# Design review: a minibinder against bacterial elongation factor Ts

A helix-borne methionine marks this site on elongation factor Ts, the nucleotide exchange factor for EF-Tu. Two alanines share its helix, and nearby loops supply histidine, lysine and proline side chains.

Target sequence: MKRKNIMNNSESTKAISIELIKSLREKTSASVMECKRALVEVEGDFEKAIALLKKKGIAIAQKKANRATKEGCIGAYIHTGGKLGVLVEVNCETDFVARTPEFNEIINDIAMQIAASDPKYIDTSSITQECIDEVKASLLKEIEASSEPIEDKDKLLEEKLKIYLSEVSLYDQPFIKDPALTIRELIQNAIAKFGENITISRFIRYKLGEA

Starting binder, 94 residues: SQIEELIADVERLADNANGMSEDRIDFEFHTLYRKHMRRARREGASAELKELIEDLFQMPLGAKAIYEREGGTKKGAQILFLRELRADLVELAQ

The two are predicted to dock like this:
């Protein structure tokens, strides 16, 4: 029994090269040990290892979500021409992380995201139910004004609402530099990488001539 | 017309891109996407036109695919993506 199990593990385990581990680390920003464990767990399947590390990063972020974030940095972005500007506060737990080039690069990316994408809210929890109901009513009027037959208005309404929320909620926006990621996923990856809670606390966006 | 304005905007960005950083080009792609998708939703647009406007949103991935397959610079791939998008828009406008 034991020899057969040992032989099966040896024969069924794909060779996990140092290069495969390095590639996974570059793609996911996970530690060498986490990449190796993920690859062993999924028997060398690179795409399954990515998915596993993403799930683990979400779990790490959830465990840290209640930790106070009293440090961080203010990011600023002024678009060429001086007619569009953003300030954003991104917090972390320690000044050591706040001073890293990697943390400051994330802040600069978030400031540019806000400038380009014009979110209205930090996340969906900031949106009142009254506002959501008003948006739903407006979307339903658009659906009912359409001359095309619609088999499931409730499903179409939910799809349109999801699109609206992904446009106005910063955490739910696709990242302009890599649309395969949301800003939420960008932050979750950062939390896993730094081992600290990280939050986007507030922002302001000014465009010349807007109220 | 909407498609003519989009063609002009894409051409202008392509012509000016060499003077921009790669991050600024990504920013400008997204700005054009927001402008033209909002107009398409407000005034109506064909499914074909909406798909081409969506390509502005996907430019970072599309440019990466070009760069990884053919080599060169990220900026070169961004400009090539713009030229290909313009060609598709011109064909649709006919």
């Amino acid at each position: 029994m034991k020899r057969k199990n040992i032989m099966n593990n040896s024969e069924s385990t794909k060779a996990i090269s140092i290069e495969l581990i390095k590639s996974l680390r570059e793609k996911t920003s996970a530690s060498v040990m986490e990449c190796k464990r993920a690859l062993v767990e999924v028997e060398g399947d690179f795409e399954k290892a990515i998915a596993l590390l993403k799930k683990k990063g979400i779990a790490i972020a959830q465990k840290k979500a209640n930790r106070a974030t009293k440090e961080g940095c203010i990011g600023a972005y002024i678009h060429t021409g001086g007619k569009l500007g953003v300030l954003v506060e991104v917090n972390c737990e320690t000044d050591f992380v706040a001073r890293t080039p990697e943390f400051n690069e994330i802040i600069n990316d978030i400031a540019m995201q806000i400038a380009a994408s014009d979110p209205k809210y930090i996340d969906t929890s900031s949106i009142t139910q009254e506002c959501i109901d008003e948006v739903k009513a407006s979307l339903l009027k658009e659906i009912e004004a359409s001359s095309e037959p619609i088999e499931d208005k409730d499903k179409l309404l939910e799809e349109k609402l999801k699109i609206y929320l992904s446009e106005v909620s910063l955490y739910d926006q696709p990242f302009i530099k890599d649309p395969a990621l949301t800003i939420r996923e960008l932050i979750q990856n950062a939390i896993a990488k730094f081992g600290e809670n990280i939050t986007i606390s507030r922002f302001i966006r000014y465009k010349l001539g807007e109220a | 017309s909407q498609i003519e304005e989009l063609i002009a905007d894409v051409e202008r960005l392509a012509d000016n891109a060499n003077g921009m950083s790669e991050d600024r080009i990504d920013f400008e792609f997204h700005t054009l996407y927001r402008k033209h998708m909002r107009r398409a939703r407000r005034e109506g647009a064909s499914a074909e036109l909406k798909e081409l406007i969506e390509d502005l949103f996907q430019m970072p991935l599309g440019a990466k695919a070009i760069y990884e397959r053919e080599g060169g610079t990220k900026k070169g791939a961004q400009i090539l993506f713009l030229r290909e998008l313009r060609a598709d828009l011109v064909e649709l406008a006919q």

The binder's second helix lies across target Met112, Ala115 and Ala116, while its third helix meets the target loop around Pro179. Each step makes one swap in the working design, meaning the best design so far. All structures and outcomes here are computed predictions, and none has been checked by experiment.

## 1. Phe27 to Tyr

The Phe27 to Tyr mutant is predicted to bind the target far less avidly than the starting design. Phe27, on the second helix, nestles among target Tyr77, His79, Met112, Ala115 and Ala116. With tyrosine, the binder cannot be placed reliably. This largely nonpolar pocket may have no room or partner for the added hydroxyl. Phe27 stays.

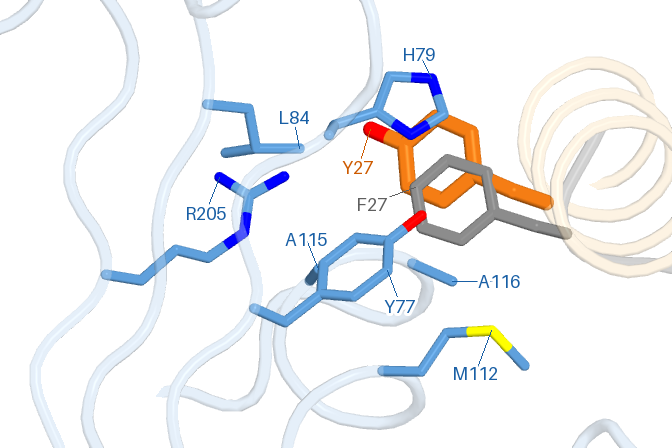
Phe27 to Tyr, with the old side chain gray, the new one orange, and target residues including Tyr77, His79 and Met112 blue. Dashes in these pictures mark polar contacts in a single prediction; only those that persist from model to model count as bonds in the text.

## 2. Asp26 to Ile

Engineered into the working design, the Asp26 to Ile swap greatly tightens predicted binding. The aspartate, on the second helix, only grazes target Lys177, whereas isoleucine rests against Met112, Ile176 and Lys177. A branched hydrocarbon probably suits these nonpolar side chains and the lysine's carbon stem better than a carboxylate does. The gain comes even though binder Arg24 loses its contact with target His79. Ile26 is carried forward.

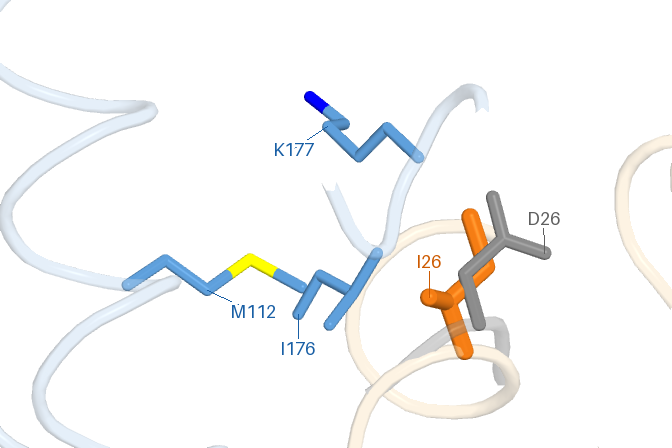
Asp26 to Ile, beside target Met112, Ile176 and Lys177.

## 3. His30 to Asn

One would expect the His30 to Asn variant to bind more weakly than the working design. His30, on the second helix, lies against target Ala116, Ser117 and Ile176 and hydrogen-bonds to Ser117. Asparagine keeps that bond and the Ile176 contact, and adds a bond to the Ala116 backbone. The extra bond apparently cannot replace the ring's broader packing. His30 stays.

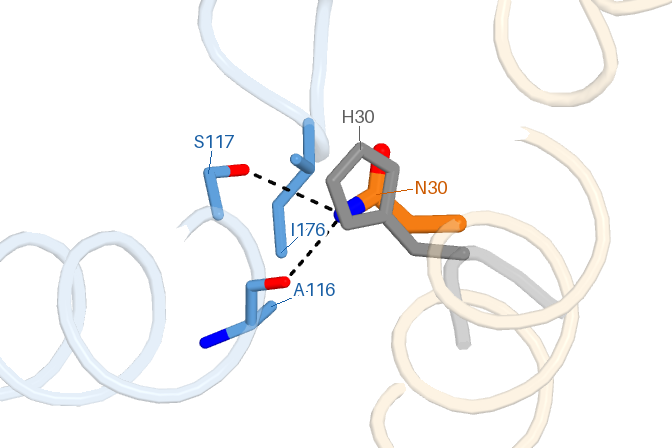
His30 to Asn, with target Ala116, Ser117 and Ile176.

## 4. Leu61 to Phe

The Leu61 to Phe mutant is expected to bind less avidly than the working design. Leu61, on the third helix, sits against target Pro179, which phenylalanine hardly reaches despite its size. The rigid ring seems a poorer fit for this loop, so leucine remains.

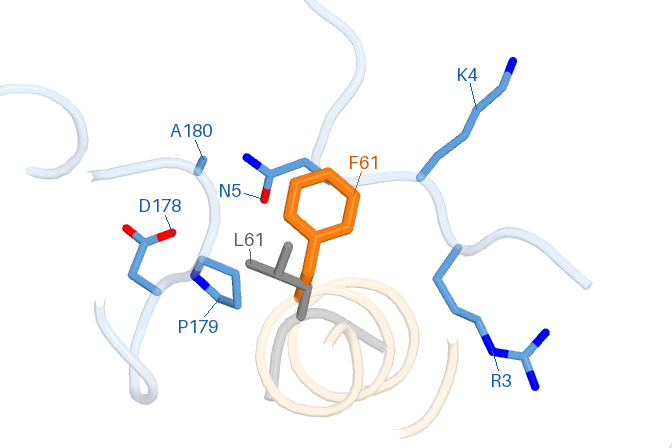
Leu61 to Phe, with target residues including Asp178, Pro179 and Ala180.

## 5. Leu61 to Glu

Swapping Leu61 to Glu loosens the working design's modelled binding. Glutamate gives up the contact with target Pro179 and finds no lasting replacement. A charged group is a poor partner for a proline ring, and both swaps here suggest that leucine's close nonpolar fit matters. Leu61 is retained.

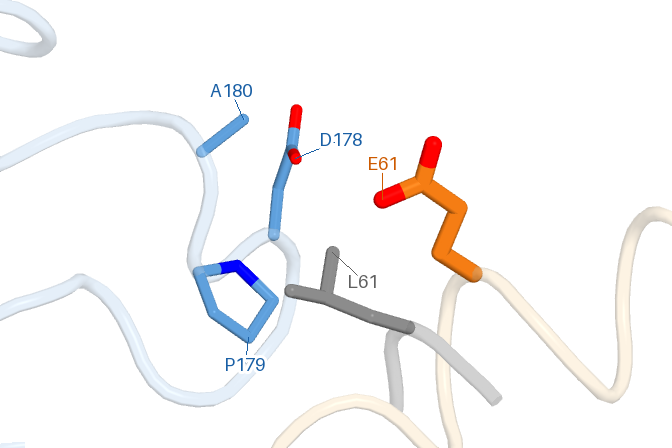
Leu61 to Glu, near target Asp178, Pro179 and Ala180.

## 6. Phe27 to Trp

Compared with the working design, the Phe27 to Trp variant is expected to bind far more weakly. Phe27 occupies its original pocket, now also touching target Leu84, but tryptophan yields no trustworthy model of the complex. Its double ring may simply be too large. Phe27 stays.

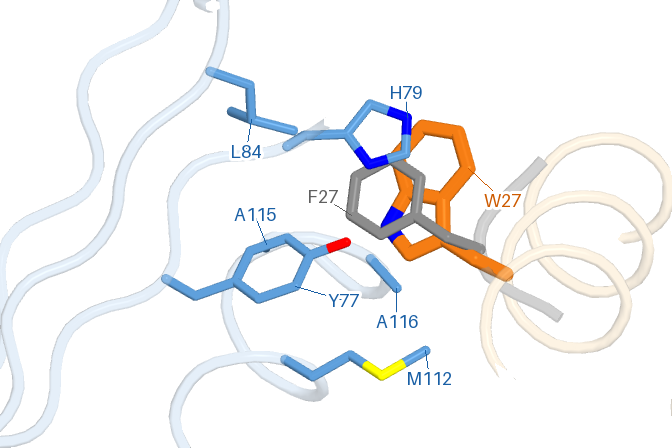
Phe27 to Trp, with target Tyr77, His79, Leu84, Met112, Ala115 and Ala116.

## 7. Lys50 to Met

The Lys50 to Met mutant is predicted to bind about as well as the working design. Neither side chain at this third-helix position keeps in contact with the target, which probably explains why removing the charge matters so little. The swap is not adopted.

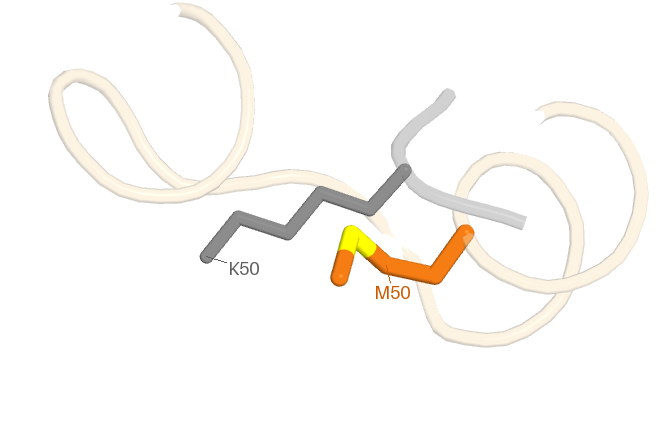
Lys50 to Met, with no target residue near enough to draw.

## 8. Phe57 to Gln

Built into the working design, the Phe57 to Gln swap tightens predicted binding. Phenylalanine, on the third helix, leans on target Pro174 and Pro179, while glutamine only brushes them. The contacts do not explain the gain, though a polar side chain might be more comfortable at the edge of the interface. Gln57 joins Ile26 in the working design.

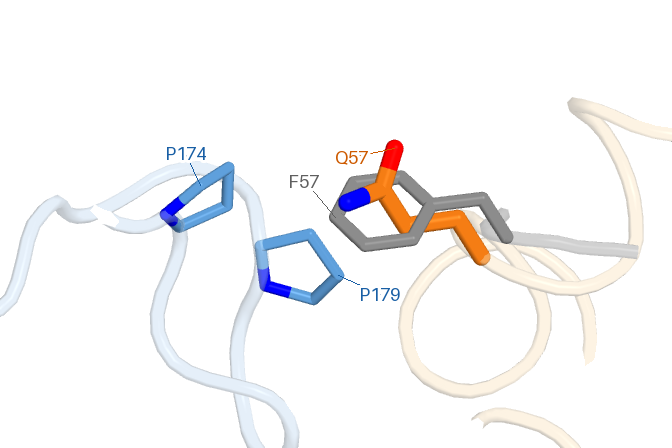
Phe57 to Gln, beside target Pro174 and Pro179.

## 9. Arg34 to His

One would expect the Arg34 to His variant to bind much more weakly than the working design. Arg34, on the second helix, hydrogen-bonds to the backbone of target Ala116 and lies along Ser117, despite the like charge of target Arg205 nearby. Histidine makes only glancing contact with Ser117 and Glu167 and is probably too short to supply the backbone bond. Arg34 stays.

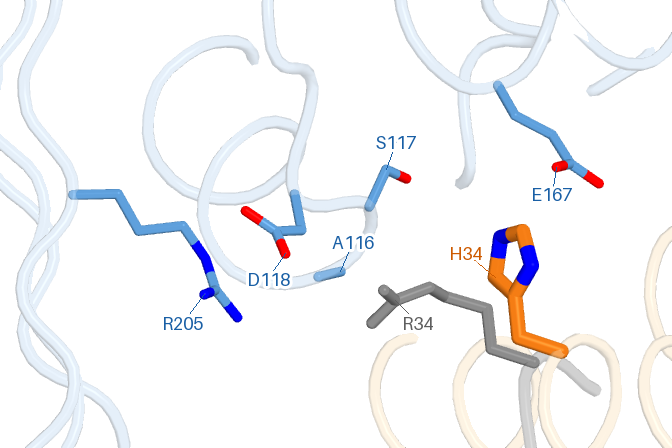
Arg34 to His, with target Ala116, Ser117, Asp118, Glu167 and Arg205.

## 10. Phe27 to Asp

The Phe27 to Asp mutant is predicted to bind far less avidly than the working design. No dependable bound arrangement emerges. Aspartate would presumably underfill the pocket and bring a charge against target Leu84 and Met112. Together with tyrosine and tryptophan, it suggests a pocket selective for both size and nonpolar character. Phe27 is kept.

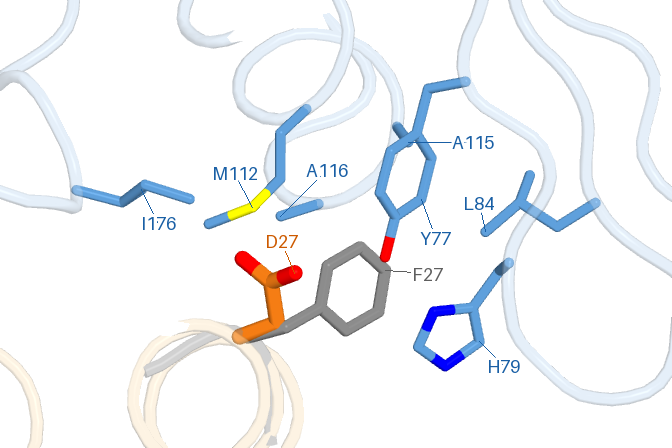
Phe27 to Asp, laid onto the earlier design's pose, with target residues including Tyr77, Leu84 and Met112.

## 11. Ile26 to His

Introduced into the working design, the Ile26 to His swap loosens computed binding. Histidine still meets target Lys177 but loses Met112 and Ile176. Elsewhere, binder Arg24 parts from target Thr80, and binder Glu28 loses its hydrogen bond to target His79. As with aspartate, the likely cost is leaving the nonpolar patch uncovered. Ile26 remains.

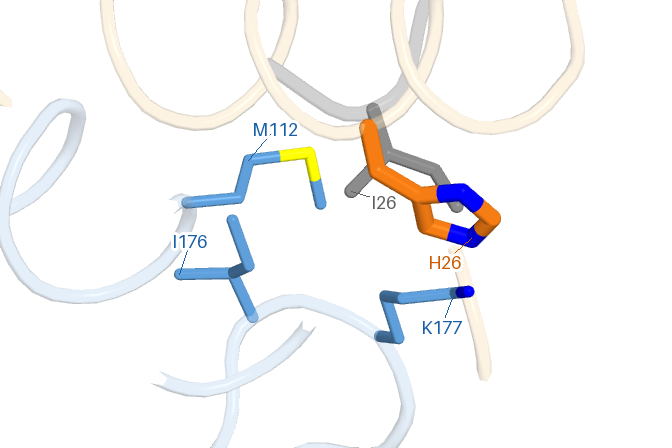
Ile26 to His, with target Met112, Ile176 and Lys177.

## 12. Arg34 to Tyr

The Arg34 to Tyr variant would be expected to bind far more weakly than the working design. Tyrosine settles against target Ser117 and Glu167 but, like histidine, lacks the bond to the Ala116 backbone. Packing alone appears unable to replace arginine's flexible reach and charged, hydrogen-donating tip. Arg34 stays.

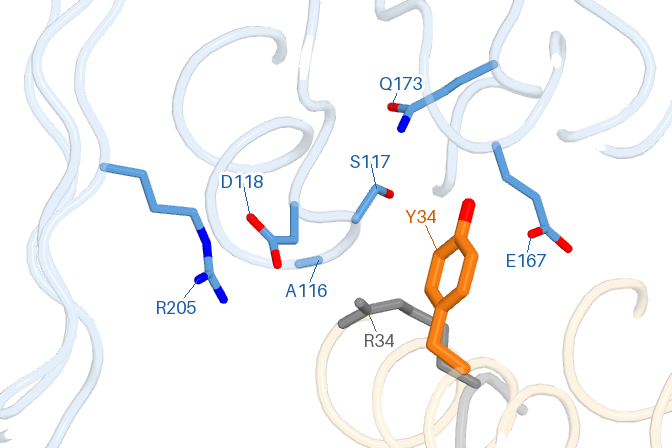
Arg34 to Tyr, with target residues including Ala116, Ser117 and Glu167.

## 13. Phe29 to Val

The Phe29 to Val mutant is predicted to bind more avidly than the working design. Neither residue at this second-helix position engages the target consistently, so contacts offer no explanation. An indirect effect on how the binder's helices pack is possible. Val29 is carried forward.

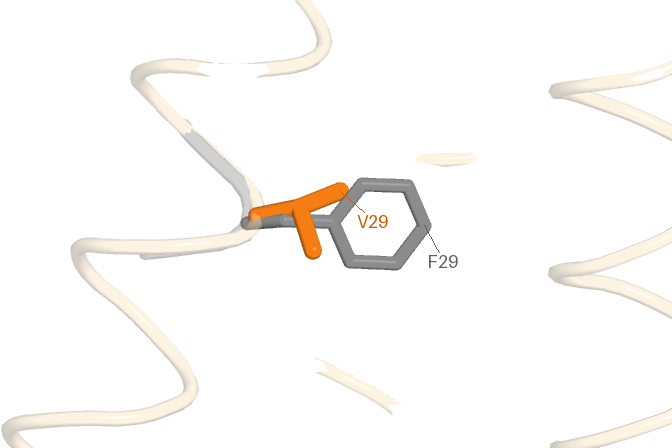
Phe29 to Val, with no target residue close enough to show.

## 14. Gln57 to Arg

Engineered into the working design, the Gln57 to Arg swap roughly preserves predicted binding. Glutamine skims target Pro174 and Pro179, whereas arginine rests on Pro174. Meanwhile binder Gln58 loses its contact with target Pro179, and the two changes may cancel. Gln57 stays.

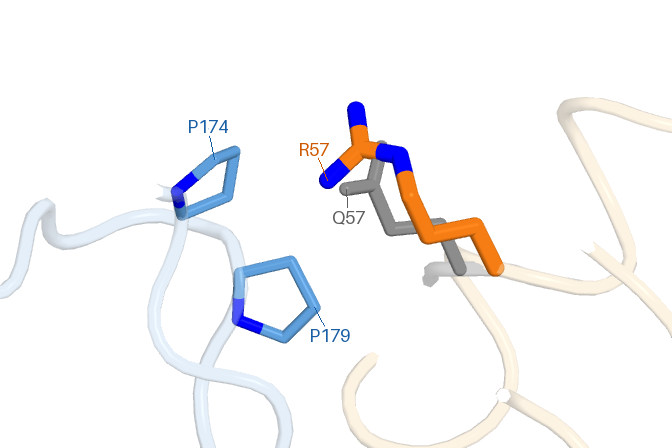
Gln57 to Arg, beside target Pro174 and Pro179.

## 15. Gln58 to Ile

One would expect the Gln58 to Ile variant to bind about as tightly as the working design. Gln58, on the third helix, lies against target Pro179, while isoleucine scarcely meets it. That contact seems to contribute little, and the working design keeps Gln58.

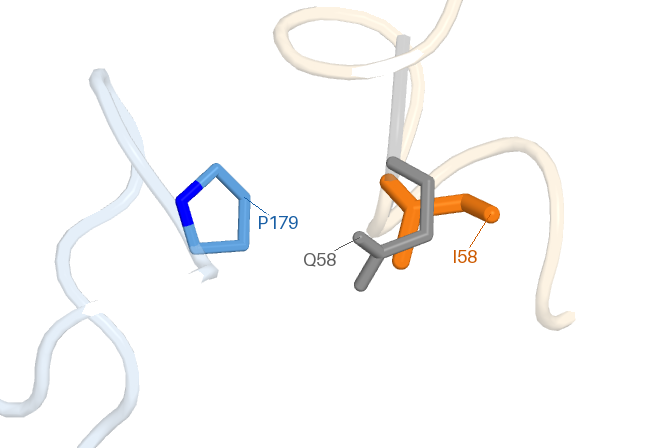
Gln58 to Ile, beside target Pro179.

## What the target wants

The best design carries Asp26 to Ile, Phe57 to Gln and Phe29 to Val. It is predicted to bind far better than the start, and its interface is modelled with confidence.

Final sequence: SQIEELIADVERLADNANGMSEDRIIFEVHTLYRKHMRRARREGASAELKELIEDLQQMPLGAKAIYEREGGTKKGAQILFLRELRADLVELAQ

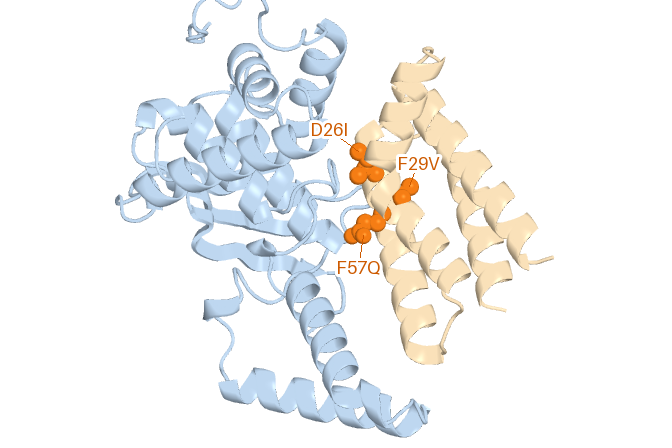
The final complex, with the target pale blue, the binder pale orange, and side chains that differ from the start as orange spheres.

The predictions favor an interface carried by the binder's second helix. Position 27 calls for phenylalanine in the pocket beside target Tyr77 and Met112, and position 26 for a nonpolar side chain such as isoleucine over target Met112 and Ile176. Histidine at 30 combines packing with a hydrogen bond to target Ser117, and arginine at 34 reaches the target's Ala116 backbone. In the final model, binder Asp23, Arg34 and Arg41 form salt bridges with target Lys177, Asp118 and Glu167, respectively, though no swap isolates their value.

On the third helix, the models prefer leucine at 61 against target Pro179, and glutamine or arginine at 57. Binder positions 50 and 58 tolerate the swaps tried, while valine is favored over phenylalanine at 29 without steady target contact.

The predictions argue most strongly against enlarging or adding polarity to binder Phe27, and against replacing binder Arg34 with a ring. They also disfavor aspartate or histidine at 26, asparagine at 30, and phenylalanine or glutamate at 61.